# Nanobody variants against an acidic and hydrophobic face of an HPt domain

This site posed a problem of mixed chemistry. On a mostly helical surface, aliphatic and aromatic side chains lay beside exposed carboxylates, so a binder had to cover nonpolar surface without leaving charged groups deprived of both water and partners. The target was an HPt domain-containing protein from Prolixibacteraceae, and the sequence used may be one domain of it.

Target sequence: MDNTFQHIDPSQIETLAGGDKEFIKEMAEIFLEQIEEFVTNMGSFLQEKNWEKLAREAHTAKSSAMTFGMDDTGNLLKKIQLECEANNLDDVPGMVEDAISQLQAASPEVQELL

Starting nanobody: QLQLVESGGGLVQAGGSLRLSCTASGFTIAMGWFRQGPGKEREFVASITRSGTRIYYADSVKGRFTISRDNAKNTLYLQMNSLKSEDTAVYYCAALVDLSLYASLPNGVADYWGKGTRVTVSS

A model of the two together, with the target as the first chain:
Amino acid sequence: MDNTFQHIDPSQIETLAGGDKEFIKEMAEIFLEQIEEFVTNMGSFLQEKNWEKLAREAHTAKSSAMTFGMDDTGNLLKKIQLECEANNLDDVPGMVEDAISQLQAASPEVQELL
Amino acid sequence: QLQLVESGGGLVQAGGSLRLSCTASGFTIAMGWFRQGPGKEREFVASITRSGTRIYYADSVKGRFTISRDNAKNTLYLQMNSLKSEDTAVYYCAALVDLSLYASLPNGVADYWGKGTRVTVSS
Repeated sequence: MDNTFQHIDPSQIETLAGGDKEFIKEMAEIFLEQIEEFVTNMGSFLQEKNWEKLAREAHTAKSSAMTFGMDDTGNLLKKIQLECEANNLDDVPGMVEDAISQLQAASPEVQELL
Repeated sequence: QLQLVESGGGLVQAGGSLRLSCTASGFTIAMGWFRQGPGKEREFVASITRSGTRIYYADSVKGRFTISRDNAKNTLYLQMNSLKSEDTAVYYCAALVDLSLYASLPNGVADYWGKGTRVTVSS
């Protein structure tokens, strides 16, 4: 897949796969499922004010996003994690909303890797 | 925090069979079994990716143990046949959620661990 992407960069996945195209498809399928879980869970943990779980979910989401080359989204998720851990909560709701929007915007591009 | 709950351990005679289960409280990208025998280090037993397309076994259990998972139930299984005294161990469920570690469980890398279930194989 050599399409121009706005949200993802599959070069890191291609390196990990080492030419194994089924590996890329498997990871993309998993990431699509994870995006739905991340969106649901971060929204719920924010609403419940469960900062420990929100930080943990953001950490996992960061790792997956960066694996797909979503560096700006990954940095936002890292900031959500750190702000929750430091109990610096004023900006967390806005950052979570932005992170969810960015993850959802990436889904159509991840689907092109299937 | 992801929770992993093992069950199915017990006492069984050599040559017998036992089925272990592990239920995860959430989404995993891969799951596996490790074991720690008396006075030994923890060792890899088997792993399976979420899709089931990548399955790995330690040489010591190939042909005797079968790993499987049911994603609808978030449950991992280990069917253990032809059990030997050397299979006596605490069996730990392990899981990955970090996509960058996809297919890394055989190397002993896991994000979460269960508390373990004891299997004792008697002569």

All structures and binding outcomes described here were computed predictions, and none was measured. Numbering is sequential along each chain and follows no antibody scheme. Each round made one or more changes to the binder and was compared with the baseline, the best design up to that point.

## Round 1: p.Phe27Tyr and p.Leu99His

With p.Phe27Tyr and p.Leu99His, predicted affinity was far lower, and the starting design remained the baseline. Binder Phe27 had rested against target Ile30, Glu33, Gln34 and Glu37, while binder Leu99 occupied a largely nonpolar pocket formed by target Met27, Ile30, Phe31, Ser64 and Phe68. The variant could not be placed reliably. Added polarity at either position may have been responsible.

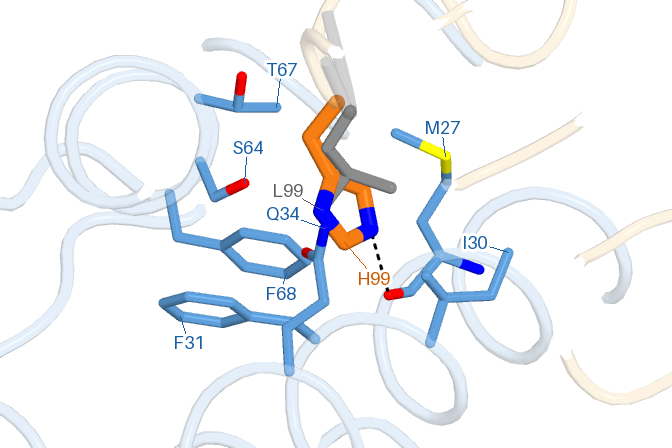
The p.Leu99His change, with the old side chain gray, the new one orange and target residues including Met27, Ile30 and Phe68 blue. Dashes in these pictures mark polar contacts in a single prediction; a bond that most other predictions lack is treated as absent in the text.

## Round 2: p.Asp98Asn and p.Tyr112Trp

Combining p.Asp98Asn with p.Tyr112Trp left the modelled interaction about the same, and neither was kept. Binder Asp98 had hydrogen-bonded to target Ser63, which asparagine only grazed, although binder Ser100 picked up a bond to that serine. The larger tryptophan lay more fully against target Arg56 than tyrosine had. Small gains and losses may have cancelled.

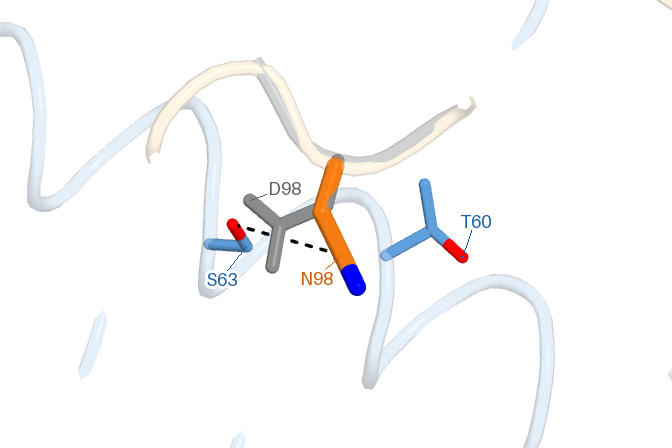
The p.Asp98Asn change beside target Thr60 and Ser63.

## Round 3: p.Arg54His

On its own, p.Arg54His made the modelled interaction much weaker, so arginine stayed. Binder Arg54 had formed salt bridges with target Asp20 and Glu26 and leaned on target Phe23. Histidine still touched and hydrogen-bonded to Glu26 but lost the rest. This acidic edge appeared to need the reach and charge that a short, mostly neutral imidazole lacks.

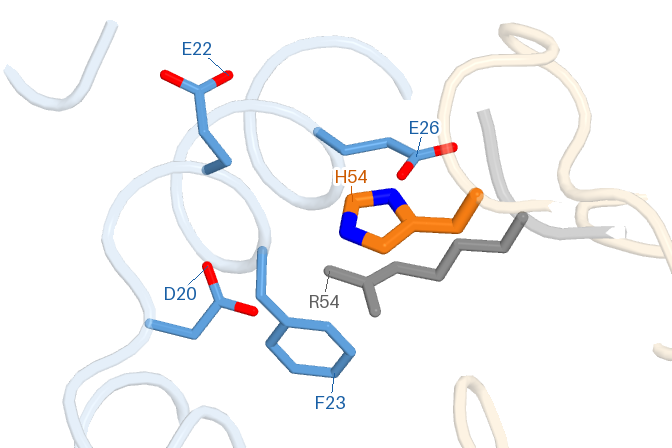
The p.Arg54His change with target Asp20, Glu22, Phe23 and Glu26.

## Round 4: p.Arg50Gly and p.Tyr102Trp

The pair p.Arg50Gly and p.Tyr102Trp was expected to hurt binding severely and was dropped. Binder Arg50 had made a salt bridge with target Glu33. Binder Tyr102 had covered target Phe23, Met27 and Ile30 and hydrogen-bonded to target Glu26. No dependable complex emerged, leaving the lost charge and the bulkier ring as possible causes.

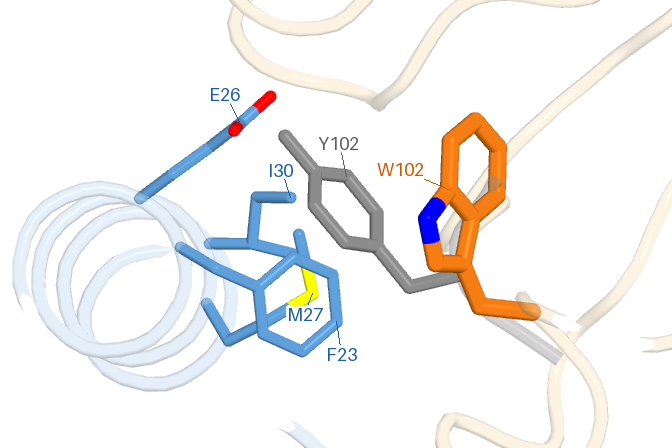
The p.Tyr102Trp change among target Phe23, Glu26, Met27 and Ile30.

## Round 5: p.Phe27Leu and p.Arg50Asn

Predicted affinity fell sharply with p.Phe27Leu and p.Arg50Asn, and the baseline held. Leucine offered less surface than the ring that had spanned the target helix from Ile30 to Glu37, and neutral asparagine could not replace the salt bridge to target Glu33. Both explanations were chemical inferences, because the variant's position on the target was uncertain.

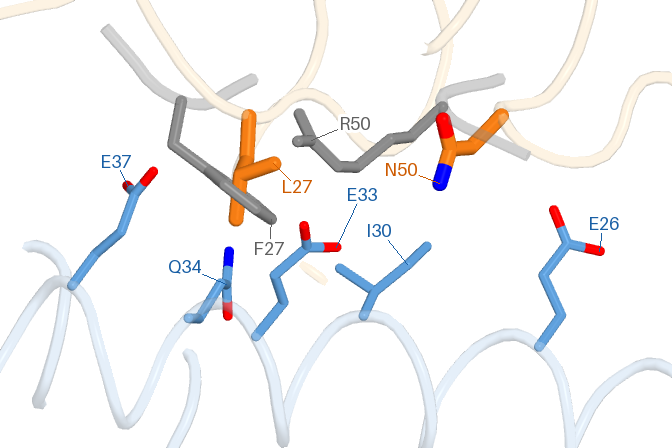
The p.Phe27Leu and p.Arg50Asn changes near target Ile30, Glu33, Gln34 and Glu37.

## Round 6: p.Arg50Gly and p.Tyr102Val

Together, p.Arg50Gly and p.Tyr102Val gave a far weaker modelled interaction and were set aside. They removed the charge facing target Glu33 and the ring over target Phe23 and Met27, and no trustworthy arrangement resulted. Every variant lacking binder Arg50 had fared badly, which suggested that it mattered, though it was never changed alone.

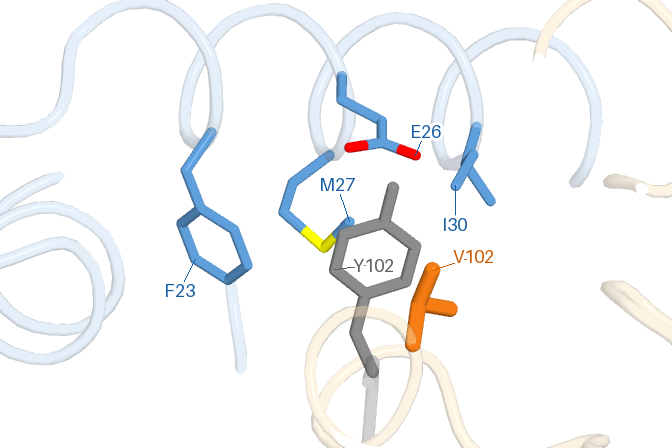
The p.Tyr102Val change with target Phe23, Glu26, Met27 and Ile30.

## Round 7: p.Thr53Val

Predicted affinity was essentially unchanged by p.Thr53Val, and the baseline kept threonine. Valine has nearly the same shape, with a methyl in place of the hydroxyl, and it exchanged a hydrogen bond to target Glu26 for simple packing on that residue. The bond seemed to offer little net advantage.

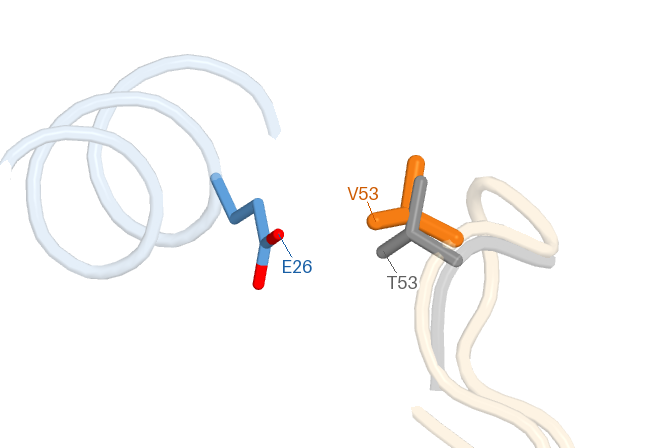
The p.Thr53Val change next to target Glu26.

## Round 8: p.Ser51His

With p.Ser51His, the modelled interaction got much stronger, and this variant became the baseline. Binder Ser51 had made no consistent contact with the target. Histidine reached across to pack against target Glu29 and Ile30 and hydrogen-bond to target Glu33. Its ring probably suited this mixed stretch of helix by supplying both a flat surface and a donor for a carboxylate.

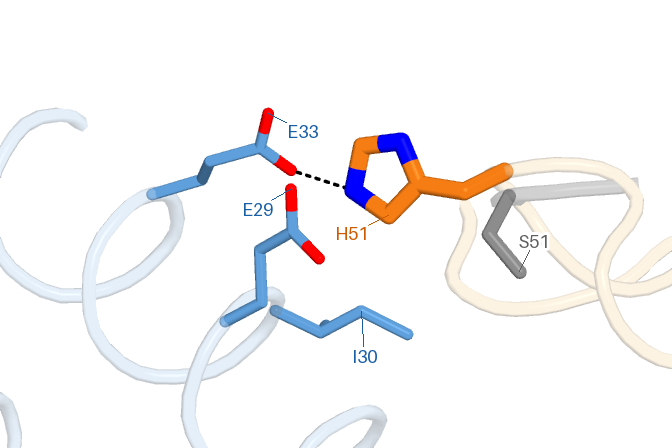
The p.Ser51His change beside target Glu29, Ile30 and Glu33.

## Round 9: p.Thr53Asn and p.Leu99His

The changes p.Thr53Asn and p.Leu99His lowered predicted affinity greatly and were not retained. Asparagine lost threonine's hydrogen bond to target Glu26. Binder His99 kept leucine's pocket neighbours, touched target Thr67 and hydrogen-bonded to target Gln34, so a wider set of contacts did not mean a better fit. Burying a polar ring among nonpolar residues was a plausible cost, consistent with round 1, but neither round isolated it.

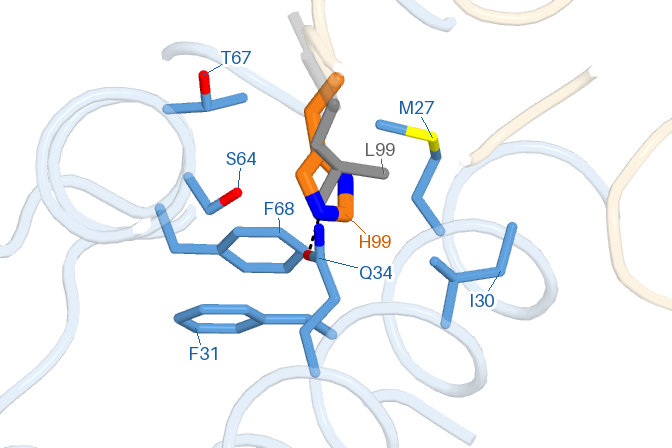
The p.Leu99His change among target residues including Met27, Phe31, Gln34 and Phe68.

## Round 10: p.Thr53Gln and p.Arg54Lys

Introducing p.Thr53Gln and p.Arg54Lys was expected to hurt, so the baseline stood. Glutamine touched target Glu26 without hydrogen-bonding to it. Lysine, despite its charge, lost the salt bridges to target Asp20 and Glu26, and binder His51 slipped off target Ile30. Arginine's longer, forked side chain may have mattered as well as its charge.

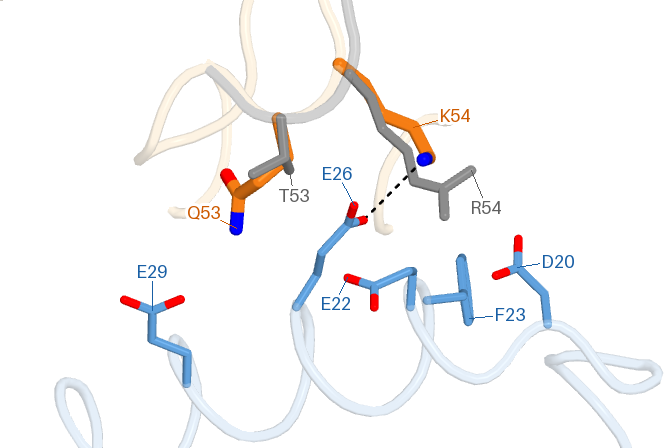
The p.Arg54Lys and p.Thr53Gln changes near target Asp20, Phe23 and Glu26.

## Round 11: p.Tyr102Ile and p.Ala103Leu

Predicted affinity was higher with p.Tyr102Ile and p.Ala103Leu, and both entered the baseline. Isoleucine stayed against target Phe23 and Met27 but gave up tyrosine's contacts with target Glu26 and Ile30. Leucine covered target Leu16 and Phe23, where alanine had only brushed Phe23.

Target Glu26 also changed partners. It lost binder Arg54 and gained hydrogen bonds from binder Thr49 and the backbone of binder Arg50 and His51, while His51 left target Ile30. The benefit could have come from the new nonpolar packing, this rearrangement or both.

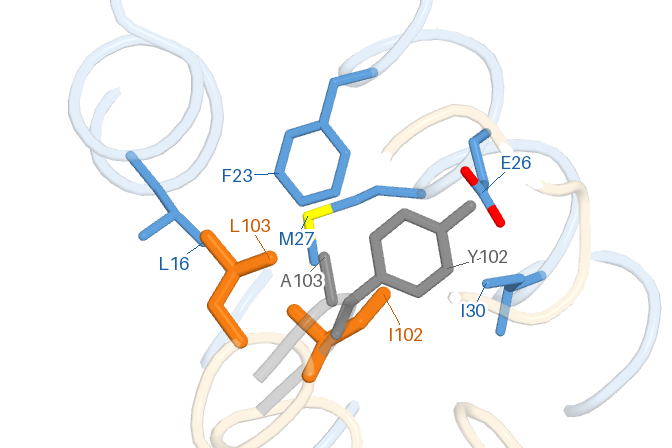
The p.Tyr102Ile and p.Ala103Leu changes with target Leu16, Phe23, Glu26, Met27 and Ile30.

## Round 12: p.Arg54Met and p.Ile102Phe

The modelled interaction weakened under p.Arg54Met and p.Ile102Phe, and neither went forward. Methionine preserved packing on target Phe23 but lost arginine's salt bridge to target Asp20 and its hydrogen bond to the backbone of target Ala17. Phenylalanine extended to target Glu26 and Ile30, yet other contacts disappeared, including that of binder Leu103 with target Leu16. Lost charge or crowding by the ring could have explained the decline.

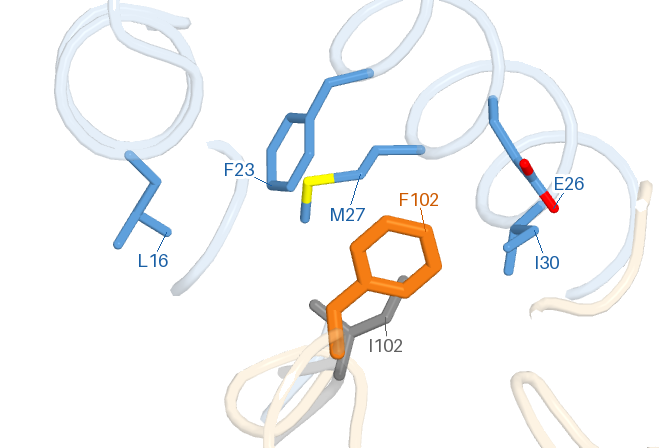
The p.Ile102Phe change among target Leu16, Phe23, Glu26, Met27 and Ile30.

## Round 13: p.His51Arg and p.Val97Ser

Pairing p.His51Arg with p.Val97Ser gave lower predicted affinity, leaving the baseline in place. Arginine formed salt bridges with target Glu29 and Glu33, while binder Gly52 lost its backbone hydrogen bond to target Glu26. Serine, like valine, only skimmed target Gln34 and Thr60. The contacts did not clearly explain the result, but extra salt bridges were no guarantee of improvement.

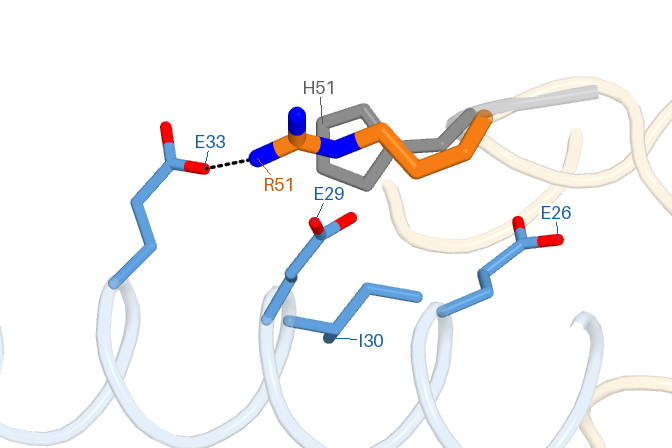
The p.His51Arg change beside target Glu26, Glu29, Ile30 and Glu33.

## Round 14: p.Thr49Asn and p.Tyr112Trp

A much weaker modelled interaction followed p.Thr49Asn and p.Tyr112Trp, and both were discarded. Asparagine still hydrogen-bonded to target Glu26, and binder Arg54 regained its salt bridge there. However, binder Arg50 lost its backbone bond to Glu26, and both it and binder Phe27 came away from target Ile30. Tryptophan scarcely reached target Arg56 and had been tolerated in round 2, so suspicion fell tentatively on the asparagine.

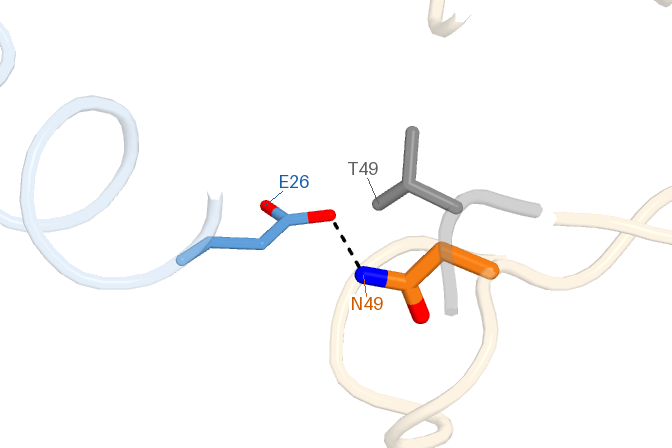
The p.Thr49Asn change next to target Glu26.

## Round 15: p.Ile29Arg and p.Leu103Asp

The combination of p.Ile29Arg and p.Leu103Asp was expected to hurt greatly and was not adopted. Binder Ile29 had sat against target Ile30, and binder Leu103 against target Leu16 and Phe23. The variant had no reliably defined binding position. Both changes put a charge where nonpolar surfaces had met, which probably made shedding water costly.

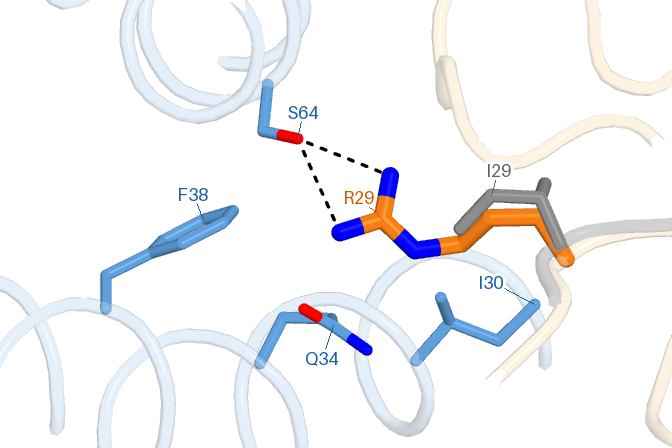
The p.Ile29Arg change with target Ile30, Gln34, Phe38 and Ser64.

## Round 16: p.Thr49Val and p.Leu103Pro

With p.Thr49Val and p.Leu103Pro, predicted affinity dropped steeply, and the baseline was retained. Valine could not hydrogen-bond to target Glu26, and the backbone bonds from binder Arg50 and His51 to that residue also vanished. Proline touched target Leu16 but no longer Phe23. Either loss could have contributed, and a restored salt bridge from binder Arg54 to Glu26 again failed to compensate.

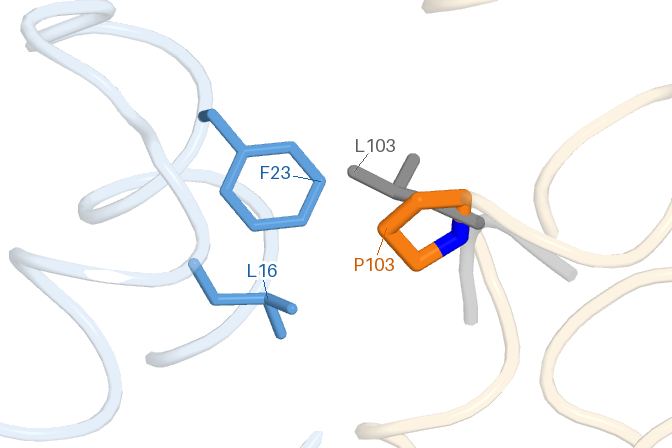
The p.Leu103Pro change beside target Leu16 and Phe23.

## Round 17: p.Ile29Val and p.Thr53Val

The pair p.Ile29Val and p.Thr53Val was expected to help and was carried into the baseline. Binder Val29 still met target Ile30. Binder Val53 gave up the side-chain hydrogen bond to target Glu26, kept its backbone bond and its packing on target Glu22 and Glu26, and added target Phe23. Binder Arg50 lost its backbone bond to Glu26.

Since p.Thr53Val had been neutral in round 7, the gain may have reflected its altered surroundings, the smaller residue at binder position 29, or both.

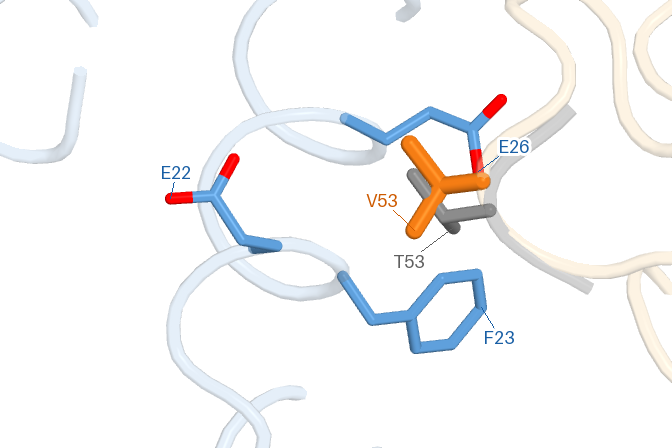
The p.Thr53Val change among target Glu22, Phe23 and Glu26.

## Round 18: p.Thr49Val and p.Ser100Gly

After p.Thr49Val and p.Ser100Gly, the modelled interaction was weaker, and neither was kept. Valine lay against target Glu26 without threonine's hydrogen bond. Glycine, like serine, made only glancing contact with target Ser63 and Thr67, while binder Leu99 gained contact with target Phe31. The missing threonine hydroxyl was a likely cost, as in round 16, although glycine might also have loosened its loop.

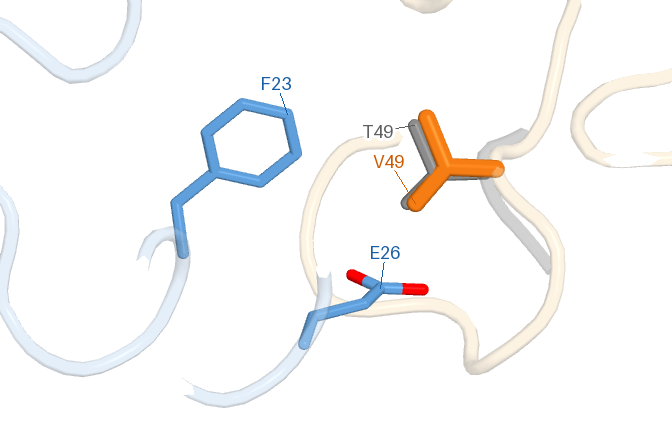
The p.Thr49Val change near target Phe23 and Glu26.

## Round 19: p.Leu103Asn

The single change p.Leu103Asn left predicted affinity about level, so leucine stayed. Asparagine remained against target Phe23 and replaced packing on target Leu16 with a hydrogen bond to its backbone. Binder Thr49 also came to touch Phe23. A neutral polar residue thus seemed acceptable here when it found a partner.

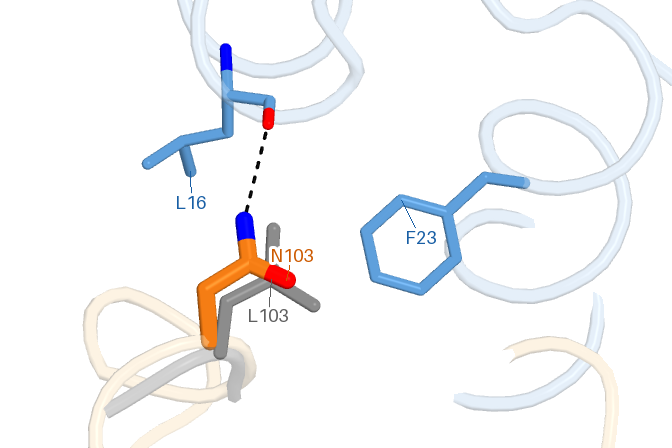
The p.Leu103Asn change with target Leu16 and Phe23.

## The retained changes: p.Ile29Val, p.Ser51His, p.Thr53Val, p.Tyr102Ile and p.Ala103Leu

The round 17 variant ranked best in the series. Its interface was modelled with confidence, and its predicted affinity was far higher than that of the starting design.

Final nanobody: QLQLVESGGGLVQAGGSLRLSCTASGFTVAMGWFRQGPGKEREFVASITRHGVRIYYADSVKGRFTISRDNAKNTLYLQMNSLKSEDTAVYYCAALVDLSLILSLPNGVADYWGKGTRVTVSS

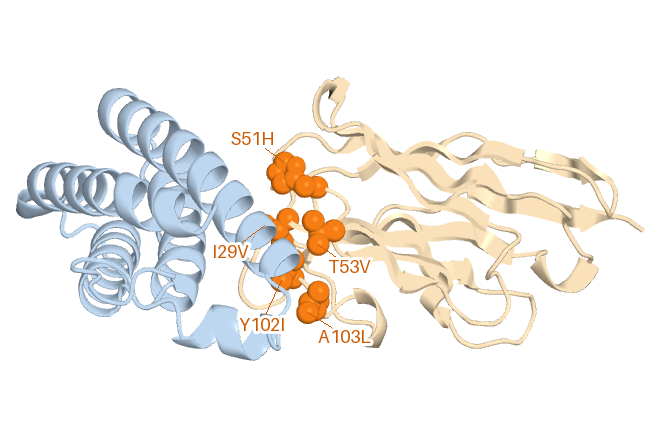
The whole final complex, with the target pale blue, the binder pale orange and side chains that differ from the start as orange spheres.

## What the predictions favoured

The predictions favoured nonpolar cover for the target's hydrophobic residues. Binder Phe27 and Val29 met target Ile30, binder Leu99 filled the pocket by target Met27 and Phe68, and binder Val53, Ile102 and Leu103 gathered around target Phe23. Binder position 102 did not need an aromatic ring, and position 103 accepted leucine or asparagine.

For the target's acids, they favoured precisely placed partners: binder Arg54 for target Asp20, binder Arg50 and His51 for target Glu33, and the binder's Thr49 hydroxyl and backbone at positions 51 to 53 for target Glu26. The evidence was firmest for His51 and Arg54, where single changes had large predicted effects.

They disfavoured replacing either arginine or Thr49 in the binder. Variants with tyrosine or leucine at binder position 27, arginine at 29 or 51, histidine at 99, or aspartate or proline at 103 also ranked lower, although those warnings all came from paired changes. Overall, the predictions favoured keeping charge away from the nonpolar patches and meeting the carboxylates with donors of suitable length and shape.